Biochemist: The target is endodeoxyribonuclease RusA: MALTSVDLARLGPKAQKQVRKTMSRERRQAESVHFFVDGRPVPKGRPRVTRHGTYTPKSTQEYEAAIRAAWEREHMMPFAEGDALELDVVAYFPIPKGTPKKRSEEMVAKPYTKRGDLDNIVKSVMDALNGYAYPDDAAIWNIAARKRYTNETPVTIVTLTKSRSAREFTDEL

The starting binder is: SVYELAKRLGEFFKKQLQQSDNKALFELFIEFLANAYQLMKIAESGKDLPKKLKELENKFKEIEIKAKQAVADYNAAMAQ

Predicted structure:
């Protein structure tokens, strides 16, 4: 929904300022973004081969959709072709039901070393954002990831950052 | 309120992390985000959980102290 220049001119000065401010915030540019993906982290499942072709398992599709929704809620311009990107992923898994309270408290934020391979969780995140947050995940040159326990609601925290300069990138070579 | 503290602290992190590659500060930002997510879930639930809210408030205060120290340490190191 947009106002024309004629419609805007008929508003009082305070209303004009507010409308212009709102319109200028439709999509923002930023060097870094972080967002929350609700739910238990889901590692990328193997593609399934059927007589109708190869497709991604439903649970992976749902997780990838949640990642895209979380990205879209940030209302940000995608990173451009040629940007060098850094990805950070922290995956929080629930402490098993029935864990004694004292042990549960000791486990909070500690390394999670059970099922749910970290590399496949990172792959879910990268695939989900491919063609949405960036044109090609080849732009991601640096990844940091870890998986931890939580005694609270499970979540994946994703941070995507544009590297600062070509000199910084070149110096690393 | 705990909500106002979280908002102010989030703005502090965003401003500081725009200005530097302070990795210690970034790890504190992740800790902040994990706790902020729990606060958001409480708000969405509509439940009155005053003990949990107090625990989160104390956690944010602790994080704020550490974050200001991480900024000071970083600035001192860069002045060398």
């Amino acid at each position: 929904m947009a106002l024309t220049s004629v419609d805007l001119a008929r508003l009082g000065p305070k209303a004009q300022k507010q409308v212009r401010k709102t319109m200028s915030r439709e999509r923002r540019q930023a060097e870094s973004v972080h967002f929350f993906v609700d739910g238990r982290p889901v590692p990328k499942g193997r593609p399934r081969v059927t007589r109708h072709g190869t497709y991604t398992p439903k649970s992976t599709q749902e997780y990838e959709a949640a990642i895209r929704a979380a990205w879209e809620r940030e209302h940000m311009m995608p990173f451009a072709e040629g940007d060098a990107l850094e990805l950070d992923v922290v995956a929080y898994f629930p402490i098993p039901k029935g864990t004694p309270k004292k042990r549960s408290e000791e486990m909070v934020a500690k390394p999670y070393t059970k099922r749910g391979d970290l590399d496949n969780i990172v792959k879910s995140v990268m695939d989900a954002l491919n063609g949405y947050a960036y044109p090609d995940d080849a732009a991601i040159w640096n990844i940091a990831a870890r998986k931890r326990y939580t005694n609270e609601t499970p979540v994946t925290i994703v941070t995507l950052t544009k590297s600062r300069s070509a000199r910084e990138f070149t110096d690393e070579l | 309120s705990v909500y106002e503290l979280a908002k102010r602290l989030g703005e502090f992190f965003k401003k500081q992390l725009q200005q530097s590659d302070n990795k210690a500060l970034f790890e504190l930002f992740i800790e902040f985000l994990a706790n902020a997510y729990q606060l958001m879930k409480i708000a969405e639930s509509g439940k009155d959980l005053p003990k949990k809210l107090k625990e989160l408030e104390n956690k944010f205060k602790e994080i704020e102290i550490k974050a200001k120290q991480a900024v000071a340490d970083y600035n001192a190191a860069m002045a060398q």

Structural biologist: Every structure and binding outcome here is computed, not measured.

Biochemist: The first trial makes p.Ser20Asn and p.Lys41Leu in the binder. How does its predicted binding rank against the start?

Structural biologist: Below it. Loop residue 20 gains only a glancing contact with target Arg164. On helix 2, Leu41 touches target Thr153 as lysine did, but binder Tyr37 loses contact with that threonine and binder Gln38 loses its hydrogen bond to the threonine's backbone. Both mutations are dropped.

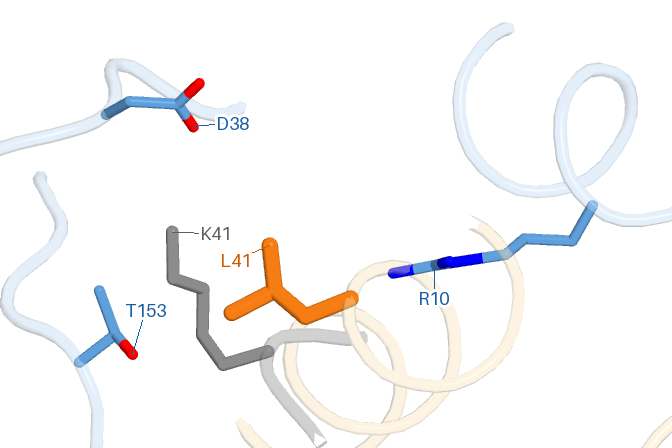
Position of p.Lys41Leu near target Asp38 and Thr153, with the old side chain gray, the new orange and target residues blue. Here and below, any dashes link polar atoms that lie close in one sampled model; only those that persist from model to model count as bonds in the text.

Biochemist: Is predicted binding diminished by p.Leu33Val with p.Met40Asp?

Structural biologist: Yes, greatly, and no reliable pose emerges. Binder Leu33 lay against target His34, Phe36 and Ile157, and binder Met40 against that same phenylalanine. Shortening one and charging the other probably spoils a hydrophobic patch.

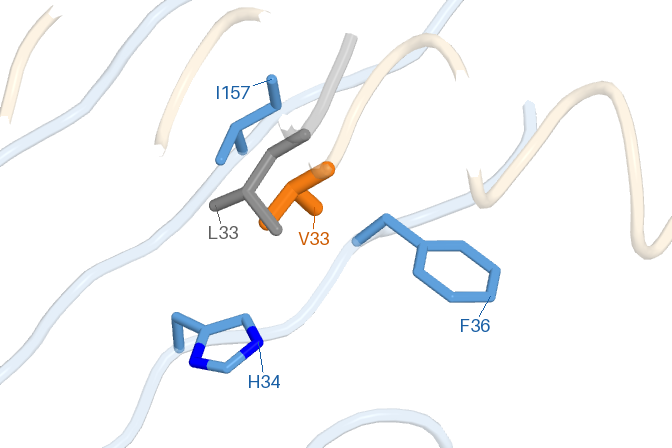
Close-up of p.Leu33Val with target His34, Phe36 and Ile157.

Biochemist: Which way does predicted binding move with p.Phe26Glu and p.Gln38Leu?

Structural biologist: Sharply downward, again without a trustworthy pose. Binder Phe26 covered target Asp88 and Thr159, where glutamate might be repelled by the aspartate. Leucine cannot make Gln38's hydrogen bond to the target backbone. Either could be responsible.

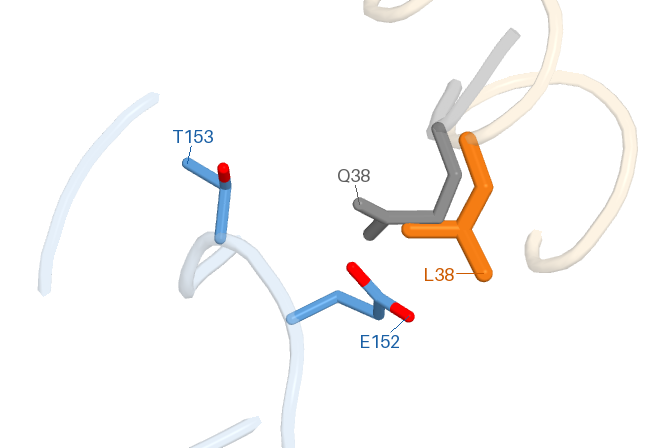
Close-up of p.Gln38Leu with target Glu152 and Thr153.

Biochemist: Where do the predictions place p.Leu17Phe with p.Asp21Asn?

Structural biologist: About level with the start, which is retained. Neither position, in helix 1 and the following loop, steadily contacts the target before or after.

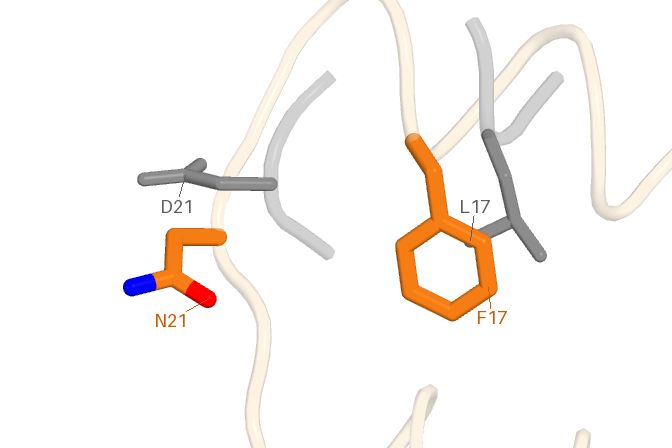
Close-up of p.Leu17Phe and p.Asp21Asn, with no target residue near enough to draw.

Biochemist: Do p.Glu31Asp and p.Ala34His diminish expected binding?

Structural biologist: No, they enhance it, and both carry forward. On helix 2, Asp31 forms a salt bridge with target Arg148, where the longer glutamate had no steady partner. Binder His34 keeps alanine's contact with target Tyr92 and adds a hydrogen bond to target Thr150. Either gain may matter.

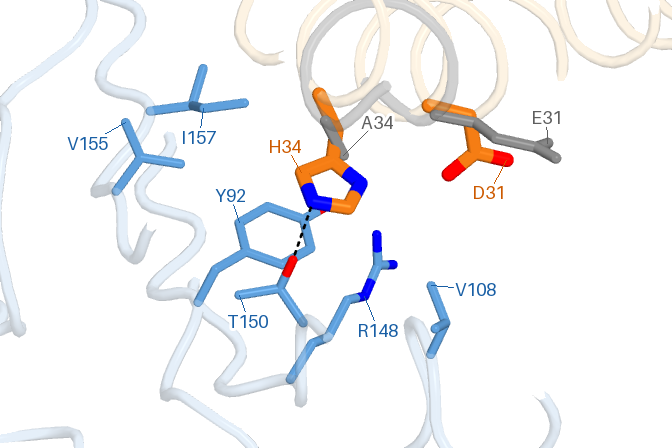
Close-up of p.Ala34His and p.Glu31Asp with target Tyr92, Arg148 and Thr150.

Biochemist: In which direction do p.His34Tyr and p.Glu55Lys take predicted binding?

Structural biologist: Upward, making this the best design so far. Binder Tyr34 keeps the Thr150 hydrogen bond and nestles against target Tyr92, Val108 and Thr150, suggesting room for a larger ring. Lys55, on helix 3, now grazes target Glu105, whose charge it complements. The pose also shifts, bringing binder Lys41 against target Thr153, so credit is hard to assign.

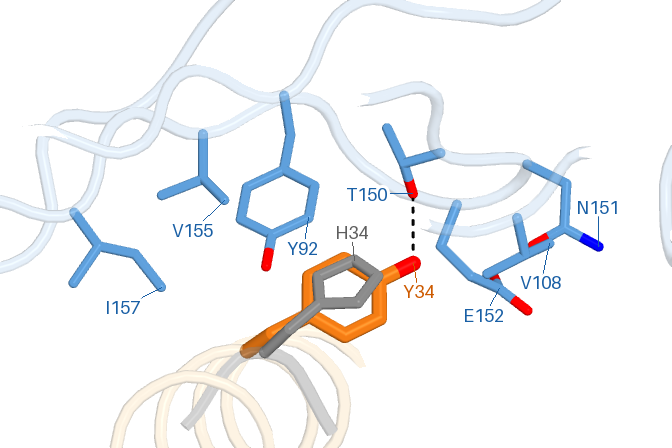
Close-up of p.His34Tyr with target Tyr92, Val108 and Thr150.

Biochemist: How does p.Gln18Glu with p.Tyr37Phe rank in the predictions against the best design so far?

Structural biologist: Above it, so both are kept. Binder residue 18 has no steady contact either way. Phe37 retains tyrosine's contacts with target Phe36, Asp38, Thr153 and Val155, but gives up the hydrogen bond to Asp38. That bond seems dispensable, though the contacts don't explain the gain.

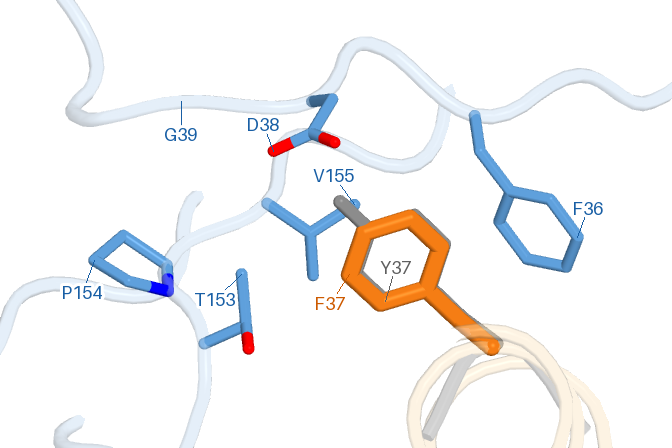
Close-up of p.Tyr37Phe with target Phe36, Asp38, Thr153 and Val155.

Biochemist: Is modelled binding weakened by p.Glu27Trp and p.Phe37Ile?

Structural biologist: Yes, severely. Binder Glu27, despite lying near the target's acidic Asp88, formed salt bridges with target Arg146 and Arg148; tryptophan merely leans on Arg146. Ile37 touches target Phe36 and Ile157 but abandons the ring's other partners. The pose shifts, and binder Gln38 loses its backbone hydrogen bond.

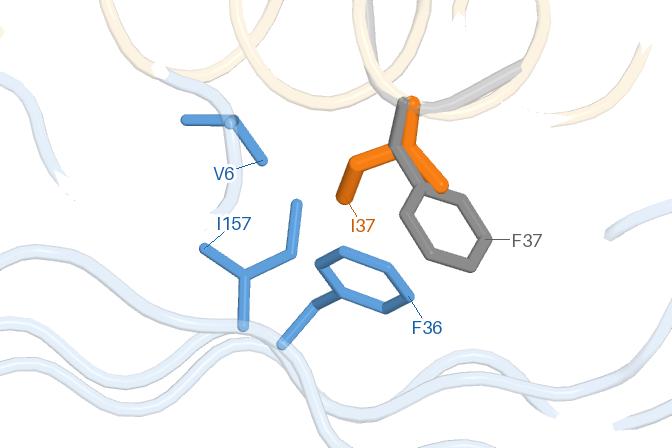
Close-up of p.Phe37Ile with target Phe36 and Ile157, the old binder laid onto the new pose.

Biochemist: Which way does the binding prediction go with p.Glu27Gln and p.Leu33Phe?

Structural biologist: Downward. Neutral Gln27 hydrogen-bonds to target Arg146, but the salt bridges are gone. Binder Phe33 keeps leucine's partners and adds target Phe35. I suspect the missing charge, although the larger ring could also fit less well.

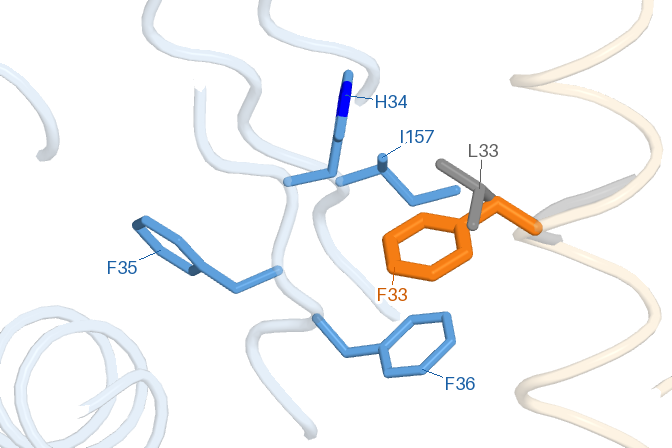
Close-up of p.Leu33Phe with target His34, Phe35, Phe36 and Ile157.

Biochemist: How should p.Glu27Arg with p.Phe37Arg rank for predicted binding?

Structural biologist: Far below the best design so far. Binder Arg27 finds no steady partner, plausibly repelled by the target's arginines. Binder Arg37 pairs with target Asp38 and hydrogen-bonds to the Thr153 backbone, but binder Lys41 and Gln38 respectively lose those very interactions. The new bonds seem only to replace existing ones.

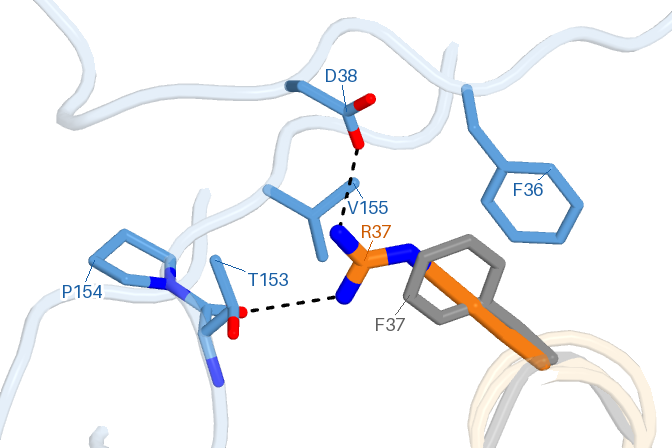
Close-up of p.Phe37Arg with target Phe36, Asp38, Thr153 and Val155, the old binder laid onto the new pose.

Biochemist: Does predicted binding suffer with p.Asp31Glu and p.Gln38Leu?

Structural biologist: Yes, considerably. Restoring glutamate at 31 loses the salt bridge to target Arg148, so the acid's length appears to matter. Leu38 still touches target Glu152 but loses Thr153 and its backbone hydrogen bond. On helix 3, binder Lys52 and Lys55 also lose their salt bridges to target Glu152 and Glu105.

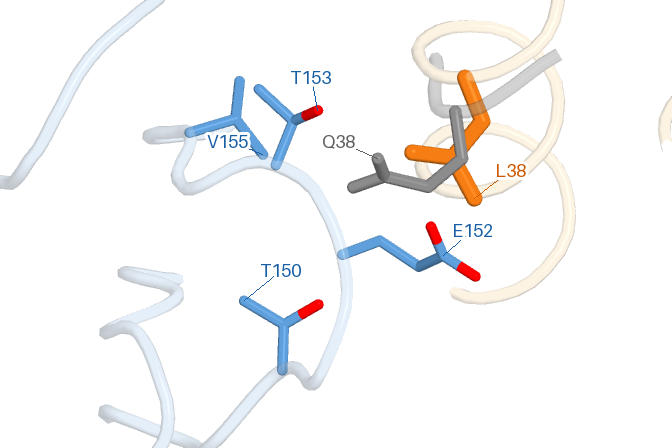
Close-up of p.Gln38Leu with target Glu152 and Thr153.

Biochemist: Where does expected binding head with p.Gln38Glu and p.Lys52Phe?

Structural biologist: Steeply downward, with no dependable pose. Both original side chains engaged target Glu152. The pair would put a negative charge beside that acid while removing its positive partner, a likely electrostatic penalty.

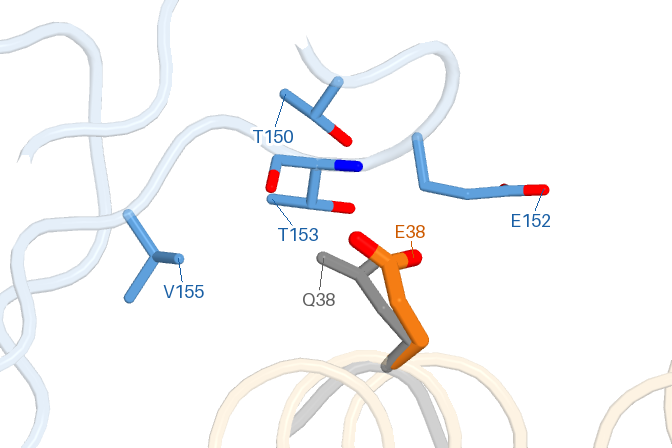
Close-up of p.Gln38Glu with target Glu152 and Thr153, the variant laid onto the earlier design's pose.

Biochemist: What rank is predicted for p.Phe29Thr with p.Tyr34Leu?

Structural biologist: Far below the best design so far. Binder Phe29 rested on target His34, which threonine only brushes. Binder Leu34 keeps target Tyr92 but loses Val108 and Thr150, hydrogen bond included. Binder Asp31's salt bridge and Gln38's hydrogen bond go too. The smaller side chains probably leave this surface underfilled.

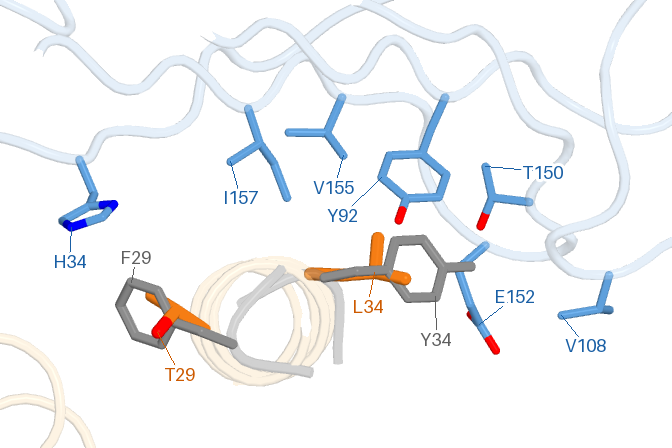
Close-up of p.Tyr34Leu and p.Phe29Thr with target His34, Tyr92, Val108 and Thr150.

Biochemist: Is computed binding reduced by p.Leu33Met and p.Lys41Phe?

Structural biologist: Yes, greatly. Binder Met33 keeps leucine's contacts and adds target Phe35. Phe41 still meets target Thr153 but cannot form lysine's salt bridge to target Asp38, and binder Lys55 loses its bridge as well. Those lost charge pairs may outweigh the extra packing.

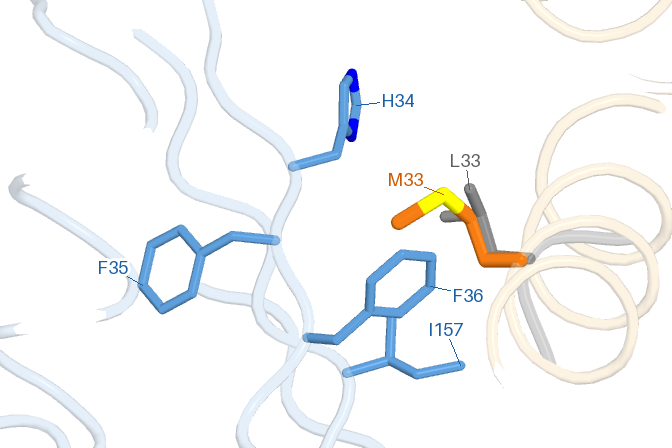
Close-up of p.Leu33Met with target His34, Phe35, Phe36 and Ile157.

Biochemist: Which way do p.Phe26Trp and p.Phe29Met move predicted binding?

Structural biologist: Nowhere; it stays roughly flat, and neither is adopted. Binder Trp26 still covers target Asp88 and Thr159, adding a hydrogen bond to the aspartate. Met29 preserves the contact with target His34. Both sites seem to tolerate another large, mostly nonpolar side chain.

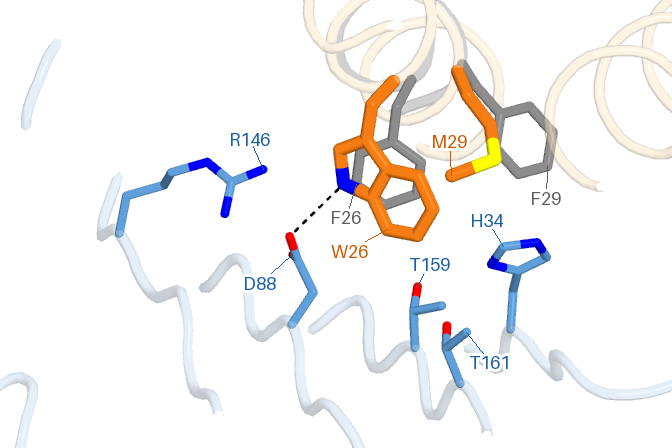
Close-up of p.Phe26Trp and p.Phe29Met with target His34, Asp88 and Thr159.

Biochemist: How does p.Phe37Tyr with p.Gln38Lys compare in predicted binding?

Structural biologist: It falls far below the best design so far. Binder Tyr37 regains the hydrogen bond to target Asp38 but loses Thr153. Binder Lys38 touches target Glu152 without forming a salt bridge, and glutamine's backbone hydrogen bond disappears. Binder Lys41 also leaves Thr153, suggesting a looser hold on that target loop.

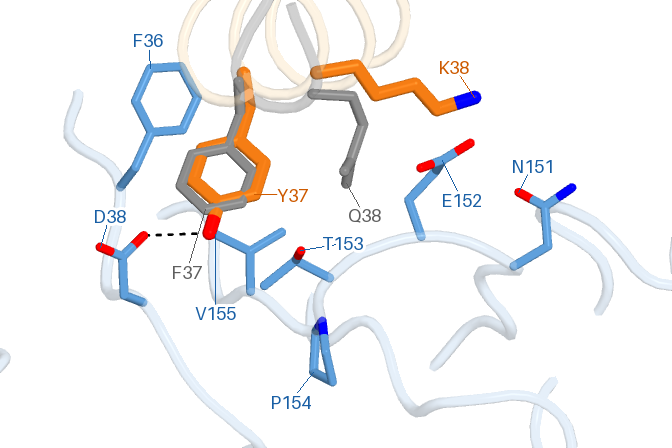
Close-up of p.Phe37Tyr and p.Gln38Lys with target Asp38, Glu152 and Thr153.

Biochemist: Do p.Phe29Leu and p.Ile30Asn diminish predicted binding?

Structural biologist: Yes. Binder Leu29 no longer holds target His34. Asn30 still touches target Val90 and adds a hydrogen bond to target Asp88, but a polar amide probably suits the valine less than isoleucine does. Binder Lys55's salt bridge is lost too.

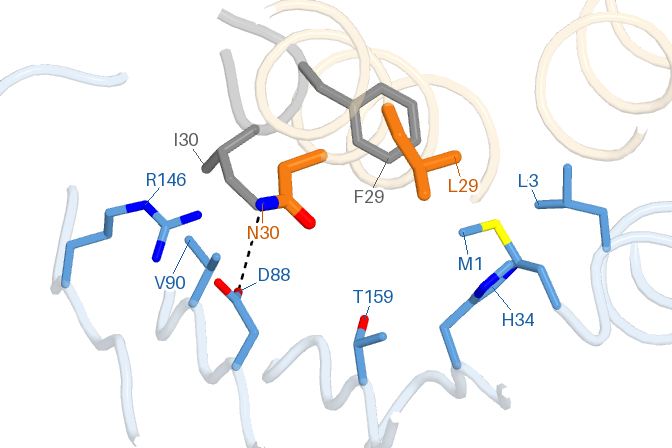
Close-up of p.Ile30Asn and p.Phe29Leu with target His34, Asp88 and Val90.

Biochemist: Which design is best overall?

Structural biologist: The one from the seventh trial, carrying p.Gln18Glu, p.Glu31Asp, p.Ala34Tyr, p.Tyr37Phe and p.Glu55Lys. It is predicted to bind far better than the start, with a confidently modelled interface.

Its sequence is: SVYELAKRLGEFFKKQLEQSDNKALFELFIDFLYNAFQLMKIAESGKDLPKKLKKLENKFKEIEIKAKQAVADYNAAMAQ

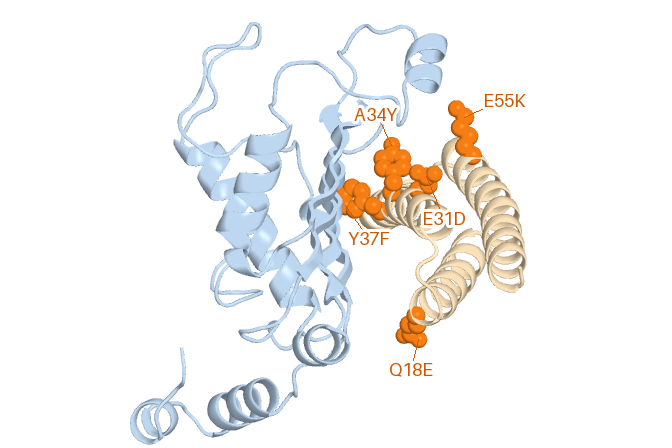
The whole final complex, with the target pale blue, the binder pale orange and side chains that differ from the start as orange spheres.

Biochemist: What does this target want from a binder?

Structural biologist: The predictions favor a helix laying hydrophobic side chains across the target's strands, though paired mutations leave individual contributions uncertain. On the binder, that means a large aromatic at 26, phenylalanine or methionine at 29, isoleucine at 30, leucine at 33, phenylalanine at 37 and methionine at 40. Tyrosine at 34 offers both packing and a hydrogen bond to target Thr150.

Around that core, they favor binder Glu27 and Asp31 facing the target's Arg146 and Arg148, and binder Gln38 bonding to the target's Thr153 backbone. Binder lysines at 41, 52 and 55 complement target Asp38, Glu152 and Glu105.

They argue against shrinking or charging the hydrophobic core, removing the charge at 27 or 41, and replacing Gln38. An added contact is a poor guide when it comes at the cost of these interactions.